# Side-chain substitutions in a minibinder against a PaaI family thioesterase

The target was a PaaI family thioesterase from Acetobacteraceae.

Target sequence: MDELRGFASHLSALLGFQMLEWREGLARILCEIRPHHLNRAEIIHGGVLMALLDEAGAAAGVYAPEHEKRRHSVTVSLNCQFTGRAQSGRVIATGGVISHGRTLYFSRSEVRDEAGNLLAFGASTHRWRRGDQRAAG

Starting minibinder: GVTEASMDEDGNVVIKYEKGDGEVEATAEHDPDNEDDLQQVQARGKLDDGSDKAVNFIVQIDRRKKRAFVITFVEDEQEPTFEEFDLSQ

Computed backbone of the complex, before any changes:
């Protein structure tokens, strides 16, 4: 529980994002769609989808078990595509680390509804903060 | 899907893609000023099968491990595809 709460940022808390699964190289984040998540057409806002992709992609590379120091990173780039719509229910963002160097890592992310329909996907690059970099090997 | 991803002499990644009777060759151009081991670049083309559908590639290149991770999405298709290639000689 407490290690999952270390995920929360001011923005993720404001948007009501909840970490469902967080382990080395993987993050799954839940958002229950509420009216403040919707655009004027009453579908989930592209900005909310982007926030989910970013949070899941970034979080996947900064997991630390309870006995280890937390790592932090910043997003260098996020490229995404919006492919579907949702008006209600739950959506789940899944971020996974694809590869990493010493200071940077690649993630892929996606947001799907509970039926498995793809709403958005992304590819991102993140940089660990100084002192949070992965050791070689 | 992607049938080939290879690195040319200038460090660009050349991608060959096939879908049905259509083909695309696209180049993810290397930024020679970027010295990072991990580089993300984009490439695009159009199917040559008369549909003129756009085919977009996001290429995540790990130059130290010599691997390319390619995301392909085609105009009007619901799902992207993900493929990984060895760039070593």
């Amino acid at each position: 529980m407490d290690e999952l709460r270390g995920f929360a940022s001011h923005l993720s808390a404001l948007l009501g994002f909840q970490m469902l699964e967080w382990r080395e190289g993987l993050a799954r984040i839940l958002c229950e769609i509420r009216p403040h998540h919707l655009n004027r057409a009453e579908i989930i806002h592209g900005g909310v989808l982007m926030a989910l992709l970013d949070e899941a992609g970034a979080a996947a590379g900064v997991y630390a078990p309870e006995h280890e120091k937390r790592r932090h990173s910043v997003t260098v780039s996020l490229n995404c595509q919006f492919t579907g719509r949702a008006q209600s229910g739950r959506v789940i963002a899944t971020g996974g680390v694809i590869s990493h160097g010493r200071t940077l890592y690649f993630s892929r992310s996606e947001v799907r509804d509970e039926a498995g329909n793809l709403l958005a996907f992304g590819a991102s690059t993140h940089r660990w903060r100084r002192g949070d970099q992965r050791a070689a090997g | 899907g992607v049938t080939e991803a290879s690195m040319d002499e200038d460090g660009n990644v050349v991608i060959k893609y096939e879908k049905g009777d259509g083909e695309v060759e696209a180049t993810a151009e290397h930024d020679p000023d970027n010295e990072d081991d991990l580089q993300q670049v984009q490439a695009r083309g159009k199917l040559d099968d008369g549909s003129d559908k756009a085919v977009n590639f996001i290429v995540q290149i790990d130059r130290r491990k010599k691997r390319a991770f390619v995301i392909t999405f085609v105009e009007d298709e619901q799902e992207p595809t993900f493929e990984e290639f060895d760039l070593s000689q």

All structures and effects on binding described here were predicted by computation, not measured.

## Acidic side chains and the binder's loops

Trial 1 combined D36N, D62N, I71A and E79D, and was inferior by the score to the starting design, which remained the template (the best design so far). In the binder's loops, Asn36 still lay against the target's Leu104, while the shorter Asp79 kept the salt bridge to Arg112 but lost Leu118. On its strands, Asn62 retained the hydrogen bond to Ser99, and Ala71 reached Phe121 but no longer Arg108. Reduced packing may have mattered, but no substitution was isolated.

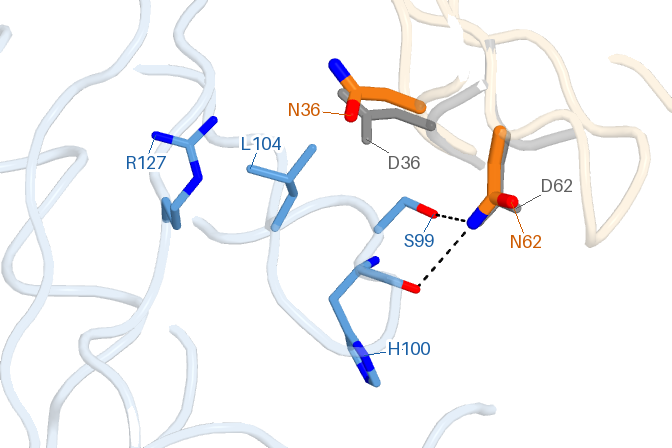
D62N and D36N near the target's Ser99, His100, Leu104 and Arg127, with old side chains gray, new ones orange and target residues blue. Throughout, dashed lines are the polar contacts of just the one model drawn; the text goes by what most predictions agree on, which may be fewer bonds.

Trial 2, Q78L, proved far inferior, and the complex could no longer be modelled reliably. The binder's loop residue Gln78 had only grazed the target's Thr83, Asn117 and Leu118, so its contacts do not explain the loss.

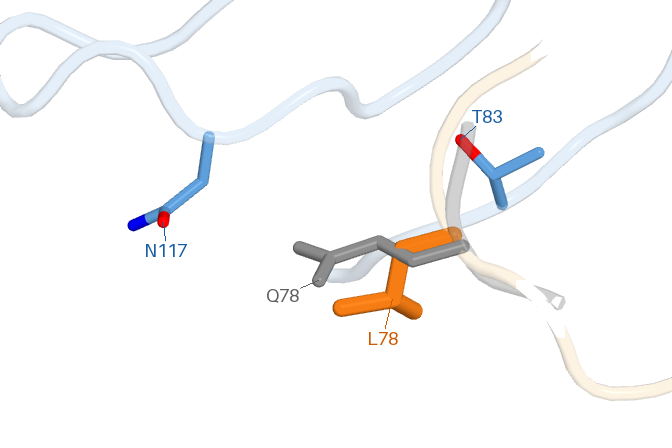
Q78L beside the target's Thr83 and Asn117.

## The strands facing Phe121, Arg108 and Ala123

In trial 3, F73Y left the score about level and was not kept. On the binder's strand 6, tyrosine covered the target's Gln81 and Phe121 as phenylalanine had. Its added hydrogen bond to Gln81 brought no evident benefit.

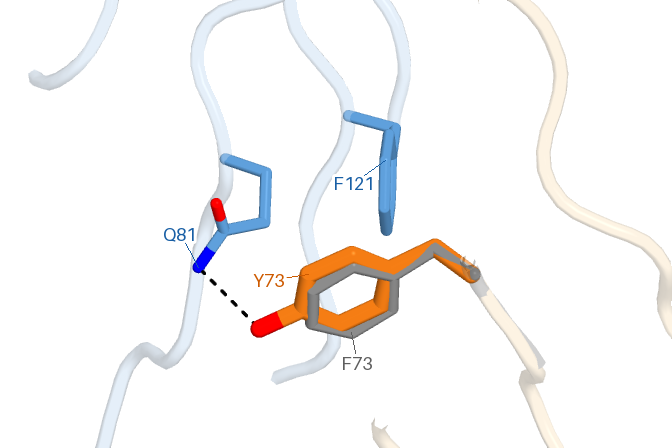
F73Y with the target's Gln81 and Phe121.

Trial 4 introduced D36S, Q40S, F82M and E83S, with essentially no change by the score, so the template stood. The binder's Ser36 only brushed the target's Leu104, and Ser40, on strand 4, gave up glutamine's packing and backbone hydrogen bond at Ala123. On strand 7, Met82 still leaned on Arg108, which Ser83 scarcely reached. The contacts do not show why these losses were tolerated.

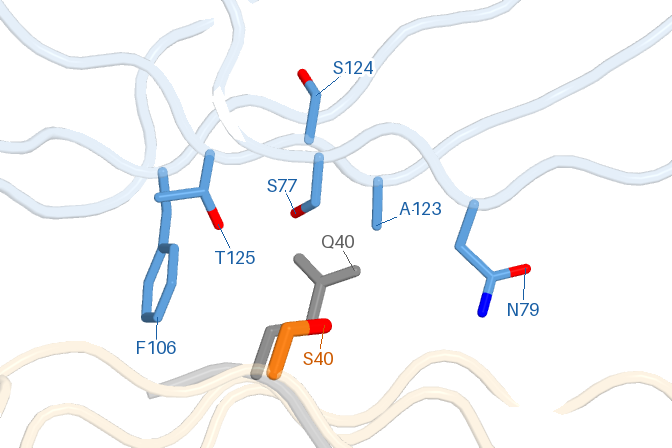
Q40S near the target's Asn79, Ala123, Ser124 and Thr125.

Trial 5 paired F73Y with F82Y; the result was superior by the score and became the template. The binder's Tyr73 lay on the target's Gln81 and Phe121, while Tyr82 kept its ring against Arg108 and added a hydrogen bond to Glu110. Since F73Y alone had been neutral, the new hydroxyl at 82 probably contributed, alone or together with Tyr73.

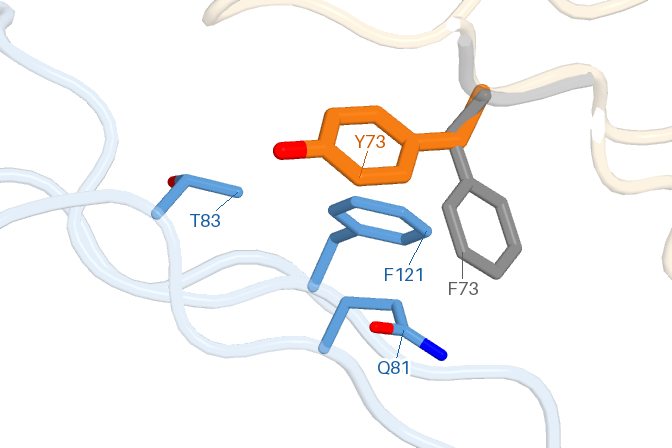
F73Y among the target's Gln81, Thr83 and Phe121.

D36Q and Y82S, in trial 6, gave an inferior design. The binder's Gln36 stayed on Leu104 but lost the salt bridge that Asp36 made to the target's Arg127 in this template. Ser82 hydrogen-bonded to Arg108, giving up the ring's packing and the bond to Glu110. Either loss could have been responsible.

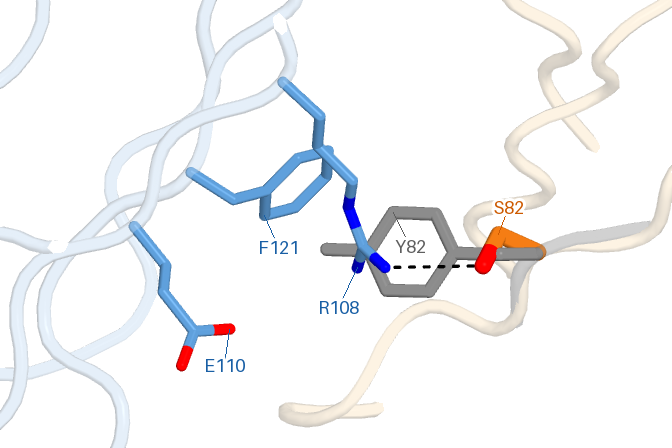
Y82S with the target's Arg108, Glu110 and Phe121.

Trial 7 made K65E and F69Y, and was inferior by the score. The binder's loop residue Lys65 had hydrogen-bonded to the backbone of the target's His100, whereas glutamate made no lasting contact. On strand 6, Tyr69 rested on Ile98 and Ser99 as before. The charge reversal was the likelier cause, though it was not tested alone.

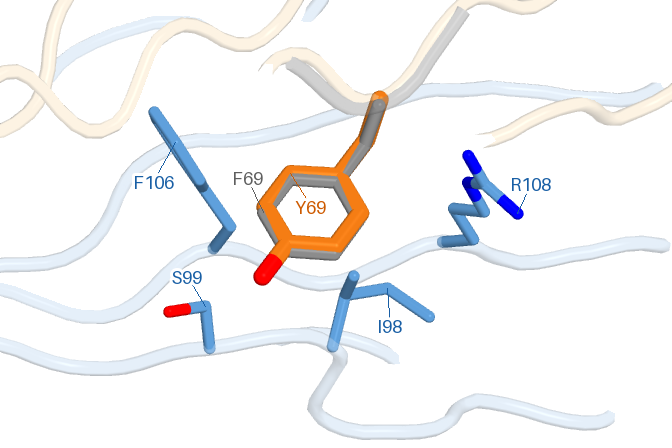
F69Y near the target's Ile98, Ser99 and Phe106.

With I71V, trial 8 produced a superior design and a new template. Valine, one carbon smaller, kept this strand 6 position against the target's Phe121 but released Arg108. Meanwhile the binder's Gln40 gained packing on Ser124 and a hydrogen bond to Thr125, and Gln42 settled against Asn79. The smaller side chain may have let the strands seat better, although the same gains had appeared in trial 7 and so cannot be the whole explanation.

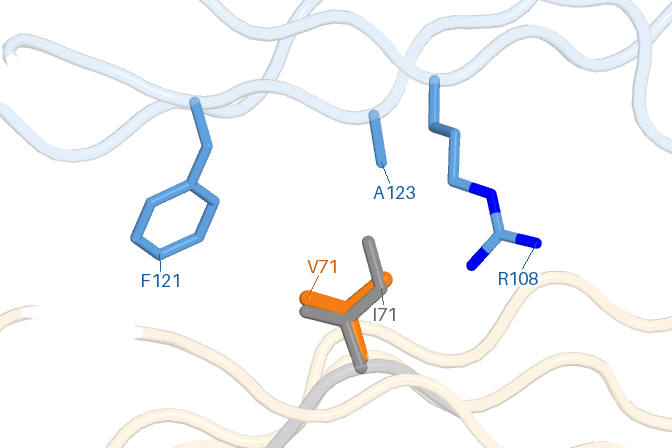
I71V with the target's Arg108, Phe121 and Ala123.

Trial 9, Q39F, was inferior to the template. On the binder's strand 4, the ring made only glancing contact with the target's Phe106, as glutamine had. Elsewhere Tyr73 reached Thr83, but Gln42 lost its packing on Asn79 and Glu79 its packing on Leu118. The added bulk apparently disturbed the fit without finding a partner.

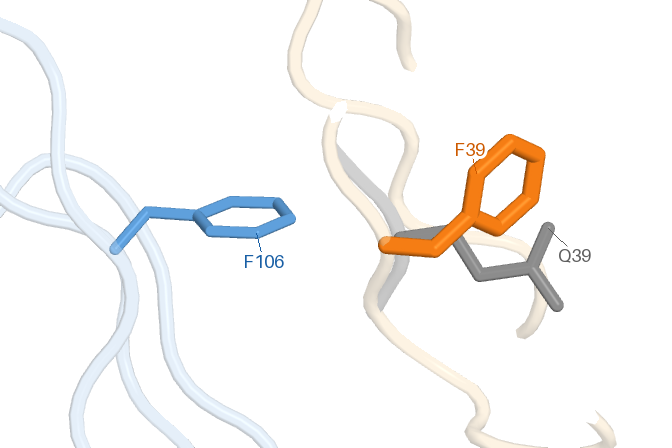
Q39F beside the target's Phe106.

Trial 10 brought together H30F, I61N, F69Y and Y82W. It was superior by the score, and the new template carried all four. The binder's Phe30, in a loop, had no stable target contact, and Asn61, on strand 5, only skimmed Phe106, like the residues they replaced. Tyr69 added the target's Phe106 to its contacts. Trp82 gave up the bond to Glu110 but spread across Arg108, Phe121 and Ala123, and Gln40 gained hydrogen bonds to the backbone of Ser124 and Thr125. Broader aromatic packing is a plausible explanation, but no one substitution can be credited.

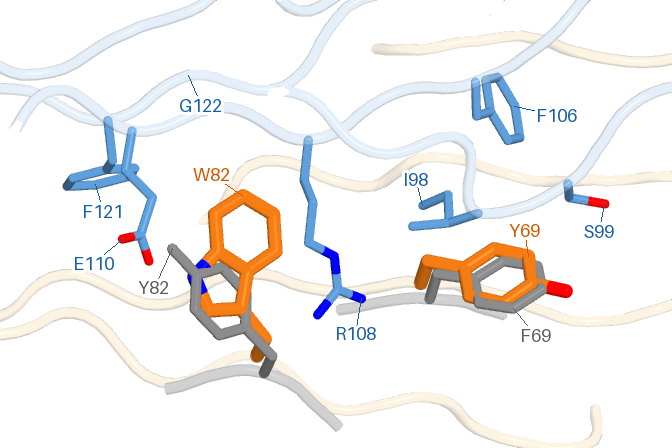
Y82W and F69Y with the target's Ile98, Phe106, Arg108, Glu110 and Phe121.

## The rim and the adjoining hydrophobic patch

N56S, in trial 11, made no appreciable difference and was dropped. On the binder's strand 5, both side chains merely skirted the target's Gln81, leaving little to gain or lose.

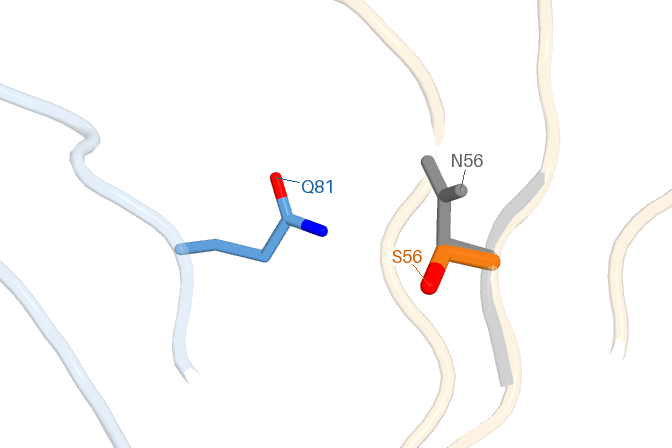
N56S beside the target's Gln81.

Trial 12 combined D36E and K65R and came out inferior by the score. The binder's Glu36 preserved the contact with Leu104 and the salt bridge to Arg127. Arg65 bonded to the backbone of the target's His100, whereas Lys65 in this template bonded to Ser99. The binder's Glu79 also came near the target's Glu110. That repulsion may have counted, but the cause was unclear.

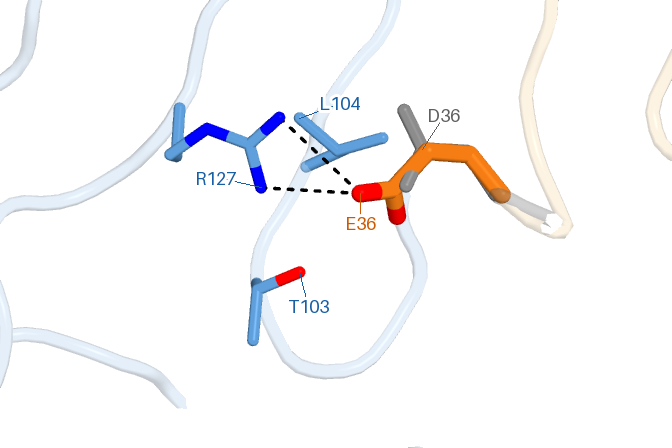
D36E near the target's Thr103, Leu104 and Arg127.

Trial 13 restored isoleucine with V71I, and the design was inferior. The binder's Ile71 still met the target's Phe121, but Trp82 lost contact with Ala123. Together with trial 8, this suggested that the extra carbon hindered the fit of neighboring side chains.

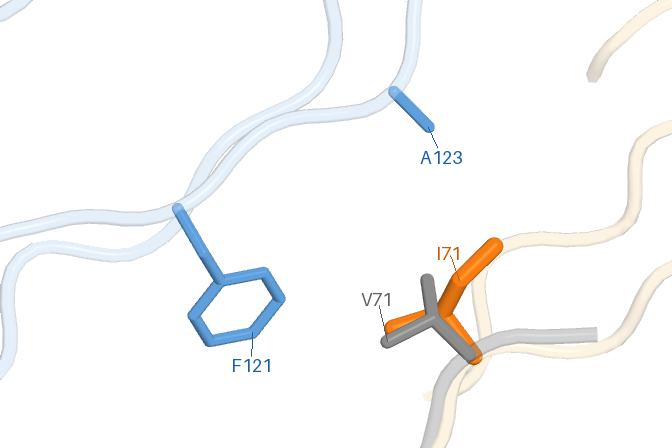
V71I with the target's Phe121 and Ala123.

## The binder's strands 4 and 5

Trial 14, with L38I, N56D, I58T and E79Q, was far inferior and yielded no dependable model of the complex. In the template, the binder's Leu38 nestled among the target's His100, Leu104, Tyr105 and Phe106, and Ile58 lay on Asn79 and Ala123. The substitutions moved the branch point at 38, made 58 polar, put a charge at the peripheral 56 and removed the charge paired with Arg112. Any of these might have contributed.

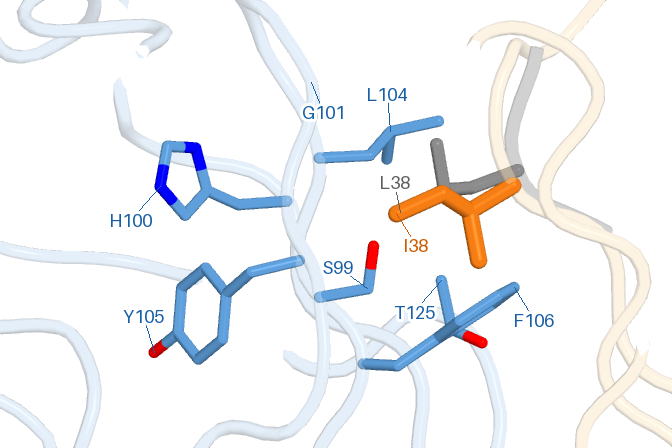
L38I, overlaid on the template's pose, near the target's His100, Leu104, Tyr105 and Phe106.

Q40H and Q60I made trial 15 far inferior by the score, again without a trustworthy docked structure. The binder's Gln40 had hydrogen-bonded to the target's Asn79, Thr125 and the backbone from Ala123 to Thr125. Gln60 had bonded to the backbone of Ser107 and Ser124. A glutamine amide both donates and accepts hydrogen bonds, which suits exposed backbone. Isoleucine's side chain does neither, and histidine's rigid ring probably could not reproduce the geometry.

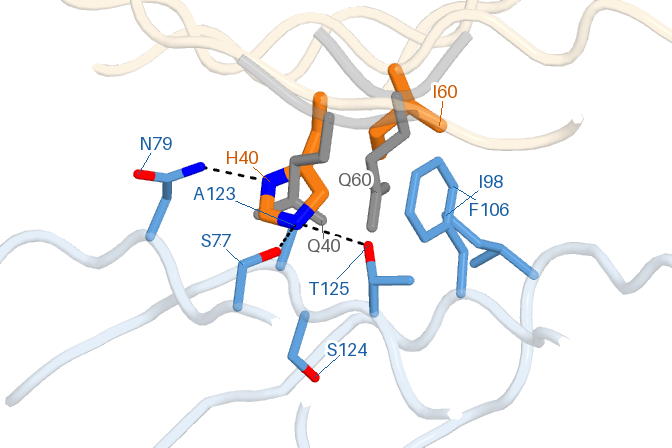
Q40H and Q60I near the target's Asn79, Phe106, Ala123, Ser124 and Thr125.

Trial 16 introduced Q60S and Y69T and was far inferior to the template. The binder's Ser60 kept only the target's Phe106, losing Ala123 and the backbone hydrogen bonds, while Thr69 kept only Ile98. The unchanged Gln40 lost its backbone bonds too, suggesting that the shorter side chains loosened the surrounding interface.

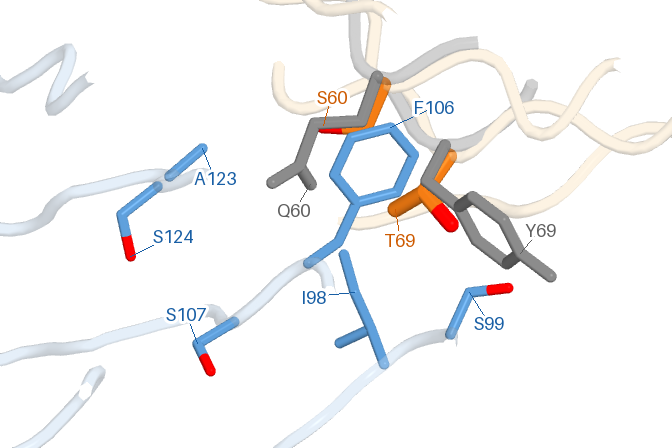
Q60S and Y69T with the target's Ile98, Phe106, Ser107 and Ser124.

In trial 17, L38Y, Q42E, P80G and W82Y gave a far inferior design whose placement on the target was uncertain. The binder's Tyr38 may have been too large for leucine's site, and Glu42 replaced an amide bonded to the target's Asn79. Gly80 removed the loop proline that lay on Leu118 and Phe121. Tyrosine at 82 had served in earlier templates, so suspicion fell mainly on the other substitutions.

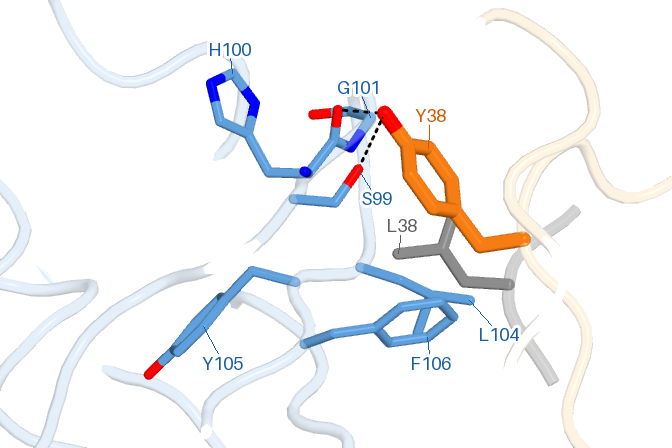
L38Y among the target's His100, Leu104, Tyr105 and Phe106.

## The resulting interface

The best design overall came from trial 10 and carried H30F, I61N, F69Y, I71V, F73Y and F82W. It was far superior to the start by the score, with a confidently predicted interface.

Its sequence: GVTEASMDEDGNVVIKYEKGDGEVEATAEFDPDNEDDLQQVQARGKLDDGSDKAVNFIVQNDRRKKRAYVVTYVEDEQEPTWEEFDLSQ

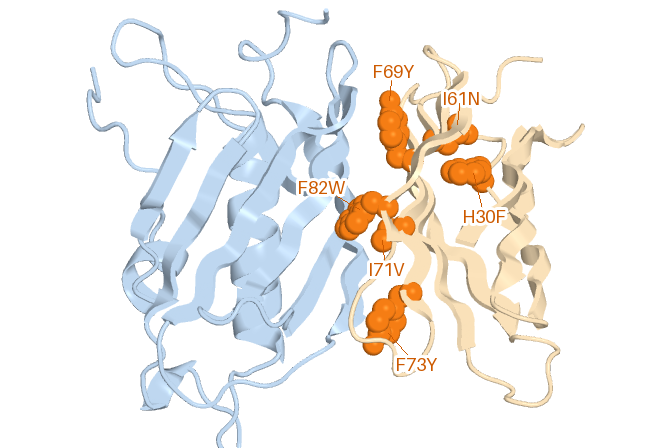
The whole final complex, with the target pale blue, the binder pale orange and side chains that differ from the start as orange spheres.

The predictions favored a binder that laid hydrophobic side chains across the target's strands and offered amides to their backbone. The binder's Leu38 filled the site around the target's Leu104 and Phe106, Tyr69 covered Ile98, and Ile58 met Asn79 and Ala123. Around the target's Phe121, the preferred set was a compact Val71, an aromatic ring at 73, Pro80 and a broad Trp82.

The polar contacts came from the binder's Gln40 and Gln60 along the target's backbone, Gln42 at Asn79, and Asp62 and Lys65 at Ser99. Asp36 and Glu79 paired with the target's Arg127 and Arg112. Most of these positions were changed only in groups, so their individual importance remains uncertain, and serine at 40 was tolerated in the starting background.

Single substitutions argued against isoleucine at 71, phenylalanine at 39 and leucine at 78. With less certainty, the predictions also favored leaving Leu38, Gln60 and Lys65 unchanged and avoiding very small side chains at 69 and 82.